User: Which surface of the target, a rosid polygalacturonase, does this 63-residue minibinder cover?

Target: MAFTFNHQVLSQFWTQKLGPVMIVYQLAQAPPIYGLRMSLVALAMVLGKEQQEAGVQNVTVTAVTFTGTKNGVRIKSWGRPSNGFARNILFQHALMNNVDNPIIIDQNYCPDNNNCPGQASGVKISDVIYQDIHGTSATEVGVKLDCSSKNPCTGISLEDVKLIYKNQPAEASCANADGSASGFILPNSCLKT

Starting binder: MEETLKLIRKLVKQRTLAILKALGQNPEFYQKLNVDEKNRIVIVRVFEVGEPEPMMIFKVEID

This is the structural model for those sequences.
């Protein structure tokens, strides 16, 4: 019955660097190894750190639970010229328990407003799928897609997303985000089609 | 508890390295642990060196 993430799951899903790369987390409780159950509760993909940098592609984040965190599933990029990219990303089967920003893309990342580049992001974000994301937002805006006008996010797909704030639908906020929505969608999609 | 925390740091490091490899990235990183002894939970925040916000956060439940 039990399944652990620290040895067998990751080794089973590691592929050659040219093939798909998958990060899989199982929500089902596994018997503890050493009496520990470990879960990833936040992951931030930070891009645009350098003008020349490796991109991120062919990533699956699945079967995750976020509880009381600032962000759920997040892609962020500094607002500066860069050949970085995020593409073919799947966020799947995520449960949000009182998360400030359940779904967030931010192409103007500048924490604490310190040394902000102040330029348009050169990072291209494309083909990002959010599938089966549900639960509660701790703030009014449950879906925030704040993309660069110079390099809009494209191919963003929302499929079966249900986010509630204080027993009512959360809100969605989009800037420069192109894509589509299907299935059950709360909040209503703000993606530009 | 000290031996448990050593194990937790090791396991989080292994998981962090695996995730970074999947993302095609290799930054230097470090951990900060917050222990909730009452609920037997350890929150591990993983930071890329030079970044003010964590890149990963893990919840570890102790049985």
């Amino acid at each position: 019955m039990a399944f652990t993430f620290n040895h067998q799951v990751l080794s089973q899903f590691w592929t050659q660097k040219l093939g798909p790369v998958m990060i899989v987390y199982q929500l089902a409780q596994a018997p503890p190894i050493y009496g520990l159950r470990m879960s990833l509760v936040a992951l931030a993909m930070v891009l645009g750190k350098e003008q020349q940098e490796a991109g991120v592609q062919n990533v699956t984040v699945t079967a995750v639970t976020f509880t009381g965190t600032k962000n759920g599933v997040r892609i962020k990029s500094w607002g500066r010229p860069s050949n970085g990219f995020a593409r073919n990303i799947l966020f799947q089967h995520a449960l949000m328990n009182n998360v400030d920003n359940p779904i967030i893309i931010d192409q103007n990342y500048c924490p604490d407003n310190n040394n902000c580049p102040g330029q348009a992001s050169g990072v291209k974000i494309s083909d990002v799928i959010y599938q089966d994301i549900h639960g509660t937002s701790a703030t009014e805006v449950g879906v925030k897609l704040d993309c660069s006008s110079k390099n809009p996010c494209t191919g963003i797909s929302l499929e079966d997303v249900k986010l509630i704030y204080k027993n009512q639908p959360a809100e969605a906020s989009c800037a420069n985000a192109d894509g589509s929505a299907s299935g059950f969608i709360l909040p209503n999609s703000c993606l530009k089609t | 508890m000290e031996e448990t925390l050593k194990l937790i740091r090791k396991l989080v490091k292994q998981r962090t390295l695996a995730i970074l490899k999947a993302l095609g990235q290799n930054p230097e990183f470090y951990q900060k642990l917050n222990v909730d002894e009452k609920n037997r939970i350890v929150i591990v925040r993983v930071f890329e060196v030079g970044e003010p916000e964590p890149m990963m956060i893990f919840k570890v439940e102790i049985d």

Model: It covers a largely hydrophobic patch along the target strand from Leu36 to Ala44. The binder's third strand pairs with it through backbone hydrogen bonds, its helix packs alongside, and a loop reaches target Arg74 and Lys76. Every structure and outcome here is predicted, not measured.

User: Do the helix substitutions Ile8Leu and Ala18Trp together enhance binding?

Model: No, predicted binding is unaltered. Leu8 only grazes target Leu36, where isoleucine packs, and Trp18 rests on target Leu27 instead of alanine's partner, Trp14. The added bulk brings no net benefit, so the starting design remains the incumbent, the best so far.

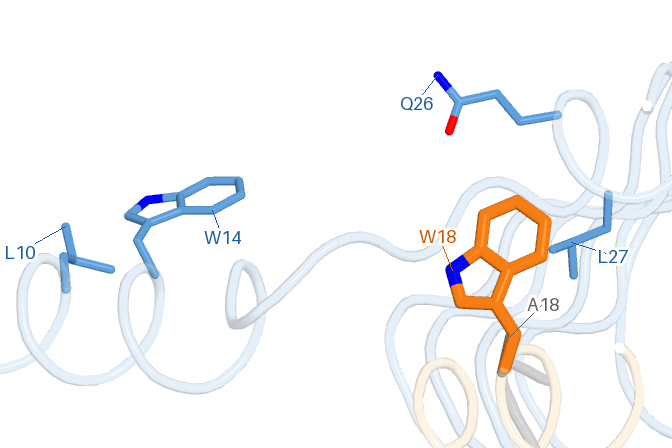
Ala18Trp near target Trp14 and Leu27, with the old side chain gray, the new one orange and target residues blue. The close-ups each come from a single predicted structure, whose polar contacts are dashed; the discussion ignores those that don't recur across predictions.

User: Does Val60Leu, in the third strand, bind more tightly than the incumbent?

Model: No, modelled binding is essentially unchanged. Valine touches target Leu36 and Met38, while leucine keeps only Met38. Some helix packing goes and the loop gains contact with target Trp78, changes that may cancel out.

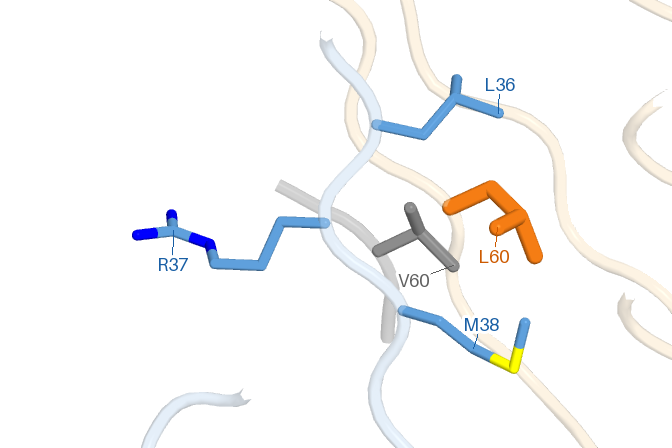
Val60Leu beside target Leu36, Arg37 and Met38.

User: Is binding gained or reduced with Ala18Ser plus Ile57Thr?

Model: Neither, by prediction. Ser18 lets go of target Trp14. In the third strand, Thr57 loses packing on target Ala42 but retains the backbone hydrogen bonds to Val41 and Ala42, which may explain why these polar replacements are tolerated.

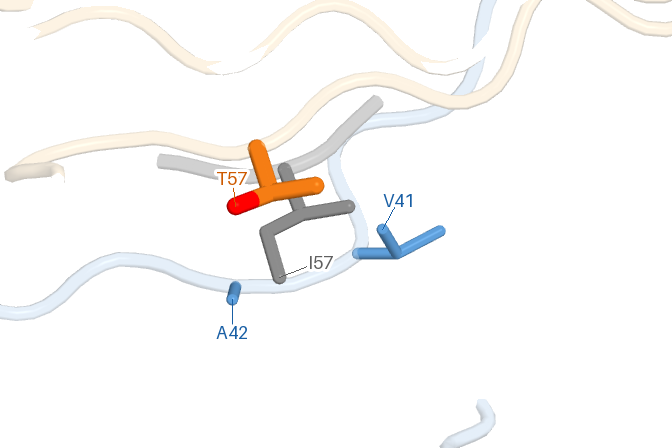
Ile57Thr beside target Val41 and Ala42.

User: Rank Ile62Arg against the incumbent: which binds more strongly?

Model: They look equivalent in the models. Near the binder's end, isoleucine packs on target Leu36, whereas arginine merely brushes that stretch. This peripheral contact seems dispensable, though new helix contacts with target Tyr34 and Leu27 may compensate.

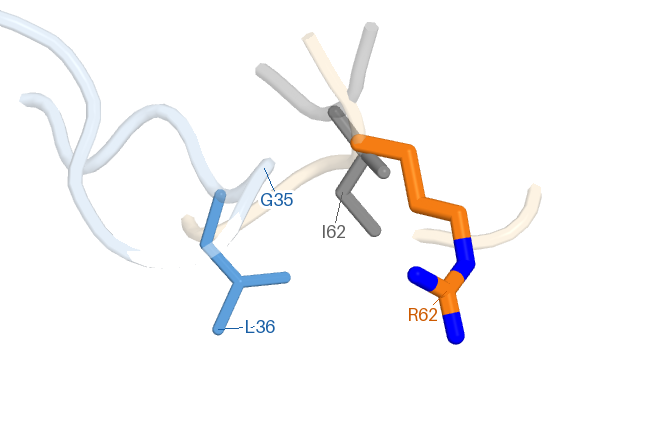
Ile62Arg beside target Gly35 and Leu36.

User: Does Glu48Tyr, in the second strand, enhance binding?

Model: Yes, it is predicted to, and becomes the incumbent. A salt bridge with target Lys49 gives way to tyrosine packing on target Val46. Binder Gln25 also engages Val46 and Val56, and binder Glu53 reaches Lys70. Covering nonpolar surface may be worth more here than an ion pair competing with water.

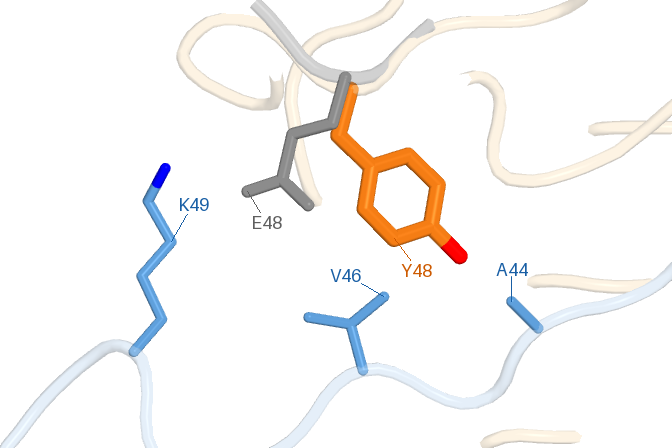
Glu48Tyr near target Val46 and Lys49.

User: Does Lys59Val, in the third strand, bind more tightly than the incumbent?

Model: No, predicted binding is weaker. Valine keeps the backbone hydrogen bond to target Ser39 and adds packing on Val41, so the contacts don't explain the loss.

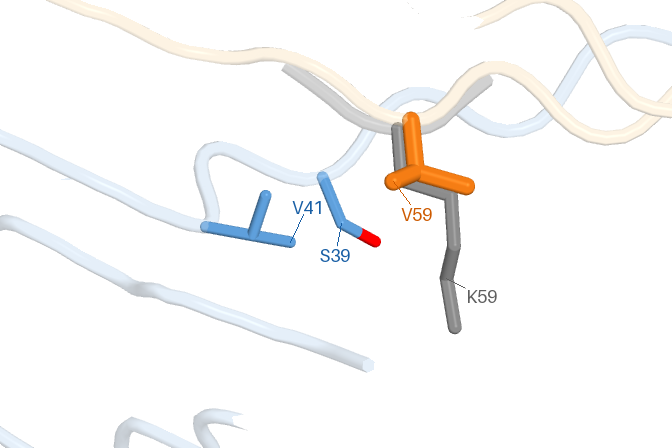
Lys59Val beside target Ser39 and Val41.

User: Is binding gained or reduced with Met56Phe, on the same strand?

Model: Reduced, in the prediction. Both residues pack on target Leu40 and Leu43, but with phenylalanine, binder Ile19 loses Leu40. A rigid ring may crowd a space that flexible methionine shares comfortably.

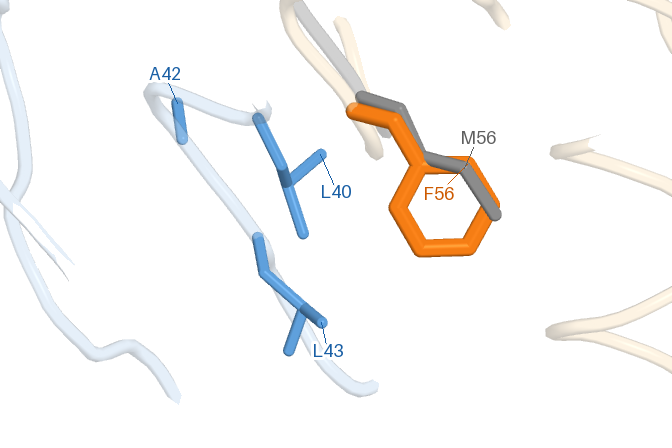
Met56Phe beside target Leu40 and Leu43.

User: How does Glu53Tyr, in the loop, rank against the incumbent?

Model: The incumbent is predicted to bind far more strongly. Glutamate forms salt bridges with target Lys70, Arg74 and Lys76, while the variant cannot be placed reliably on the target. That basic cluster probably needs a negative partner, which tyrosine cannot supply.

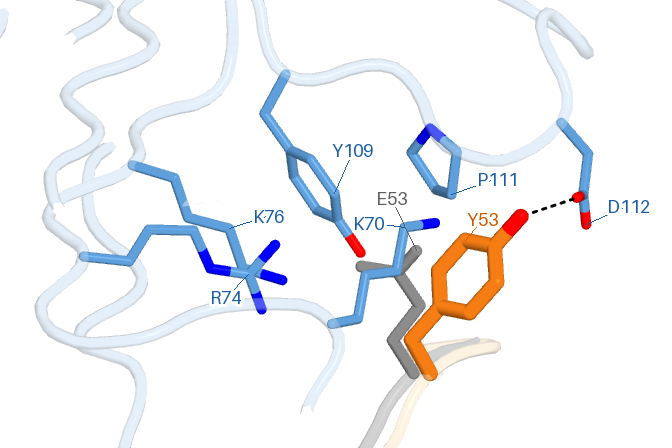
Glu53Tyr near target Lys70, Arg74 and Lys76.

User: Does Ile57Val enhance binding?

Model: Yes, computed binding improves, and this is the new incumbent. Valine makes the same backbone hydrogen bonds and packing with target Val41 and Ala42, so the contacts leave the gain unexplained. It might fit more easily, being smaller yet still nonpolar and suited to a strand.

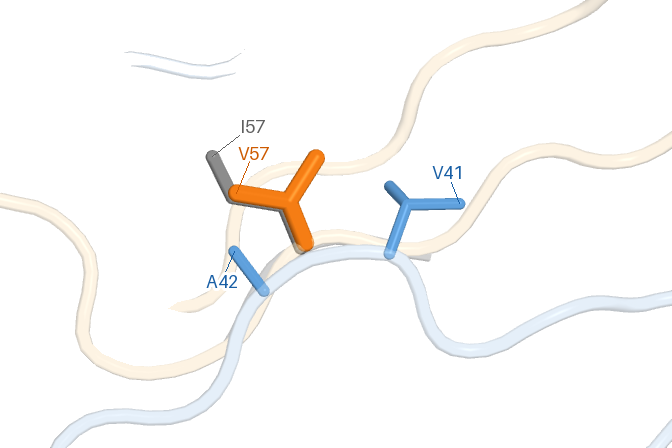
Ile57Val beside target Val41 and Ala42.

User: Does Ala22Asn with Lys59His bind more tightly than the incumbent?

Model: No, it is predicted to be much weaker. In the helix, Asn22 packs on target Met22, which alanine only skims. His59 keeps the Ser39 backbone bond and adds target Val41. Elsewhere, binder Glu53 and Asp63 lose hydrogen bonds to Tyr109 and Gly35. Polar asparagine may suit its nonpolar surroundings poorly, but this round cannot apportion the blame.

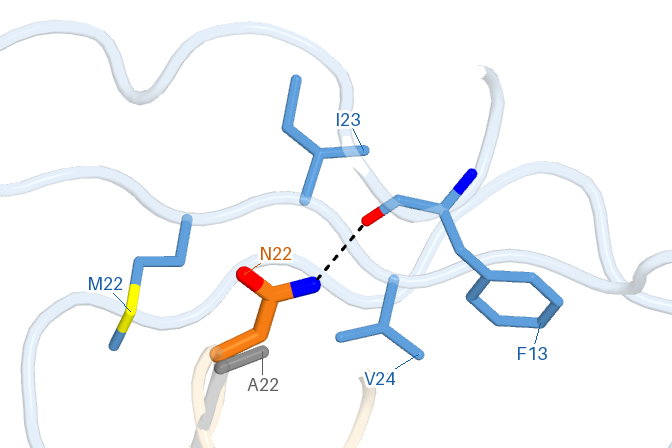
Ala22Asn near target Met22 and Val24.

User: Is binding gained or reduced with Gly24Glu?

Model: Sharply reduced, by prediction. Glycine, just past the helix, hardly meets target Ala54, and the variant finds no dependable binding position. Lost contacts can't account for that; perhaps the turn needs a backbone shape that glycine adopts most easily.

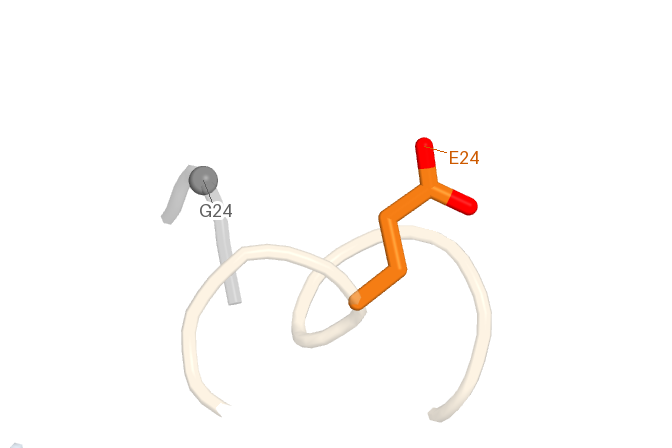
Gly24Glu, with the variant laid onto the earlier design's pose and no target residue close enough to draw.

User: Which binds more strongly, Phe58Ile or the incumbent?

Model: The incumbent, by a wide predicted margin. From the middle of the third strand, phenylalanine spans target Met38 and Leu40. Isoleucine reaches only Met38, and binder Ile19 also loses Leu40. Hydrophobicity without the ring's size and shape appears insufficient.

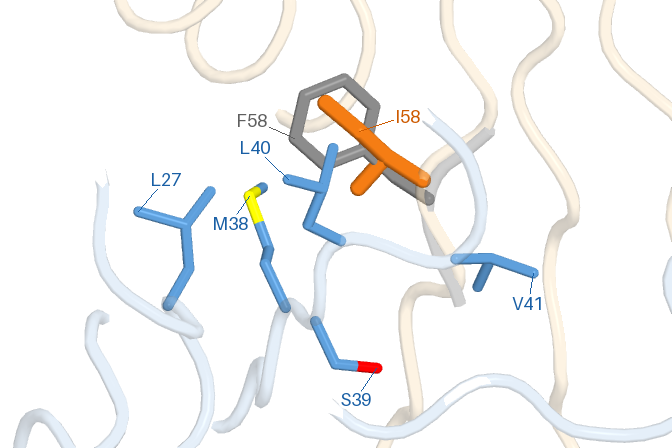
Phe58Ile beside target Met38 and Leu40.

User: Does Ile19Val, in the helix, enhance binding?

Model: No, it reduces predicted binding. Isoleucine packs on target Leu40, whereas valine touches Trp14 instead. The shorter side chain probably leaves a gap over Leu40.

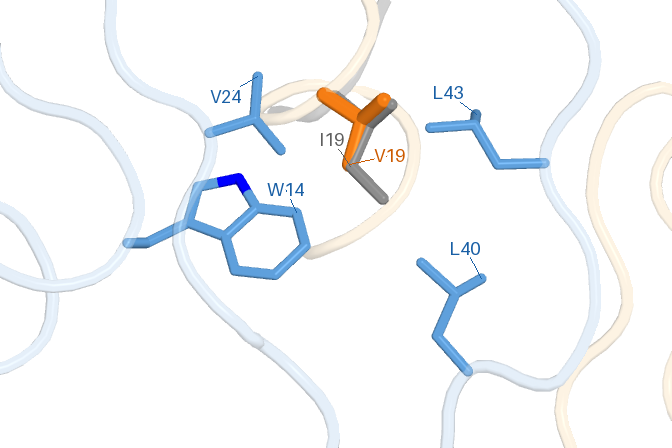
Ile19Val near target Trp14 and Leu40.

User: Does Lys21Ser with Glu51Asp bind more tightly than the incumbent?

Model: Yes, far more tightly in the prediction, and both substitutions carry forward. In the helix, Ser21 gives up lysine's faint touch on target Met22. In the loop, Asp51 keeps glutamate's salt bridge with target Lys76, drops the one with Lys49, and swaps a hydrogen bond to Trp78 for one to Tyr109, packing on both rings. Binder Glu53 releases Lys76, while Leu23 and Tyr48 gain packing. The shorter acid may seat the loop better, but neither substitution is tested alone.

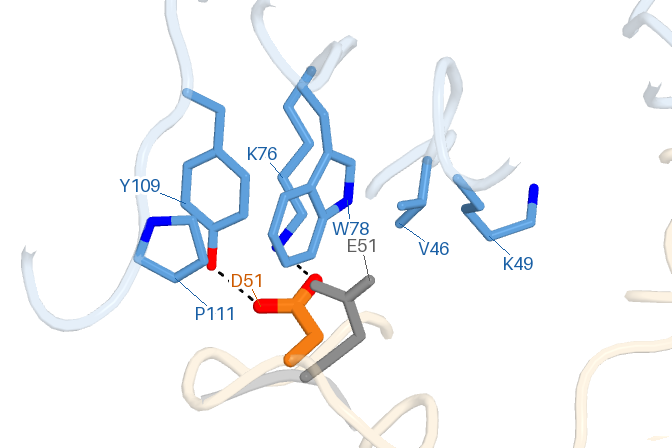
Glu51Asp near target Lys76, Trp78 and Tyr109.

User: Is binding gained or reduced with Phe58His?

Model: Reduced, according to the models. Histidine loses phenylalanine's packing on target Met38 and Leu40, only skirting the strand, and the helix loses contacts with target His7 and Trp14. A smaller, polar ring seems a poor match for this greasy site.

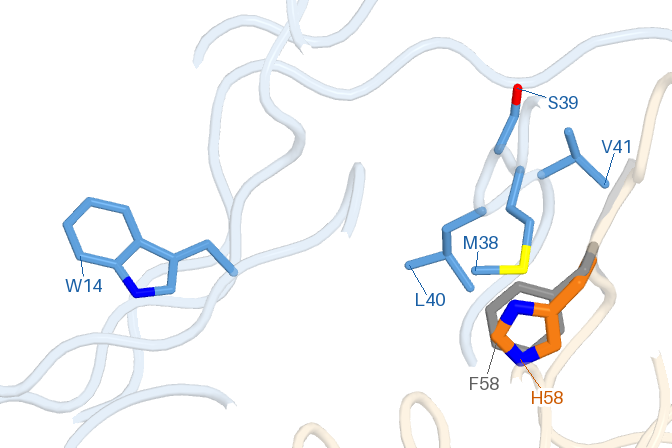
Phe58His beside target Met38 and Leu40.

User: Where does Asp51Glu plus Phe58Gln rank against the incumbent?

Model: Far below it in predicted binding. Glu51 holds target Trp78 but loses Lys76 and Tyr109. Gln58 has only glancing contact with target Met38 and Leu40, and binder Met56 slips off Leu43. Either substitution could contribute, so this round doesn't isolate the value of aspartate.

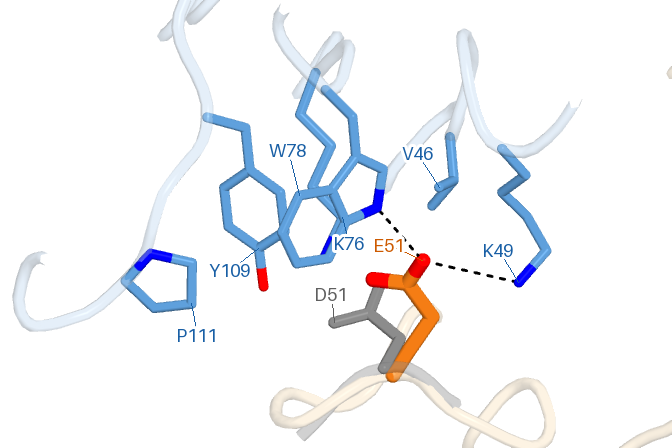
Asp51Glu near target Lys76, Trp78 and Tyr109.

User: Does Leu23Arg, at the helix's end, enhance binding?

Model: No, predicted binding falls steeply. Leucine nestles against target Met45, Val56 and Val59. Arginine exchanges that packing for a hydrogen bond to the backbone of target Ala44, probably too little to pay for bringing a charge into a nonpolar pocket.

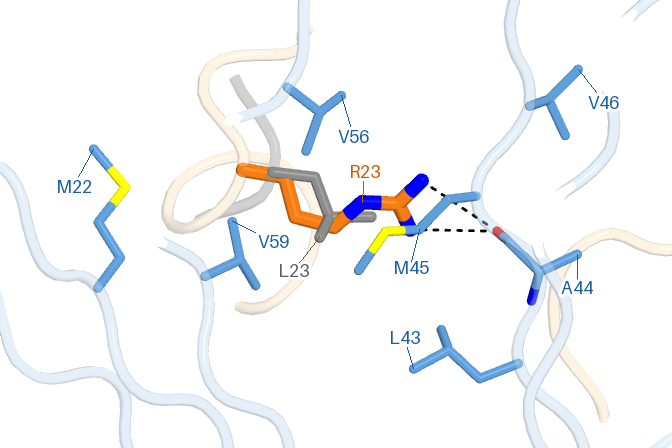
Leu23Arg near target Ala44, Met45, Val56 and Val59.

User: Which design is best overall?

Model: The one carrying Lys21Ser, Glu48Tyr, Glu51Asp and Ile57Val. Its modelled interface is confident, and it is predicted to bind far better than the start.

Final binder: MEETLKLIRKLVKQRTLAILSALGQNPEFYQKLNVDEKNRIVIVRVFYVGDPEPMMVFKVEID

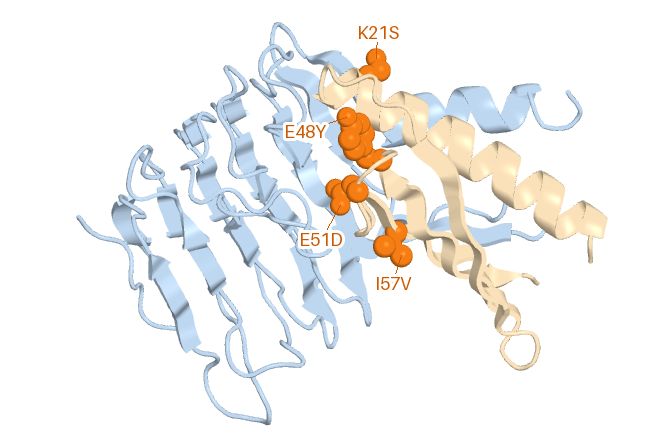
The whole final complex, with the target pale blue, the binder pale orange and side chains that differ from the start as orange spheres.

User: What does this target want from a binder?

Model: The predictions favor a strand paired with the target's backbone between Gly35 and Ala44, backed by well-fitted hydrophobic side chains. On the binder, that means a large nonpolar ring at 58, flexible methionine at 56, compact valine at 57, isoleucine at 19 to reach target Leu40, and leucine at 23 for the Met45 pocket.

They also favor tyrosine at binder position 48 and an acidic loop, with Glu53 facing target Lys70 and Arg74, and Asp51, supported only alongside Ser21, meeting Lys76. Gly24 and Lys59 are worth keeping, for reasons the contacts don't reveal, while binder positions 8, 18, 60 and 62 tolerate the substitutions tried.

The models argue against removing the charge at 53, adding one at 23 or 24, shortening 19, putting a rigid ring at 56, or making 58 smaller or more polar.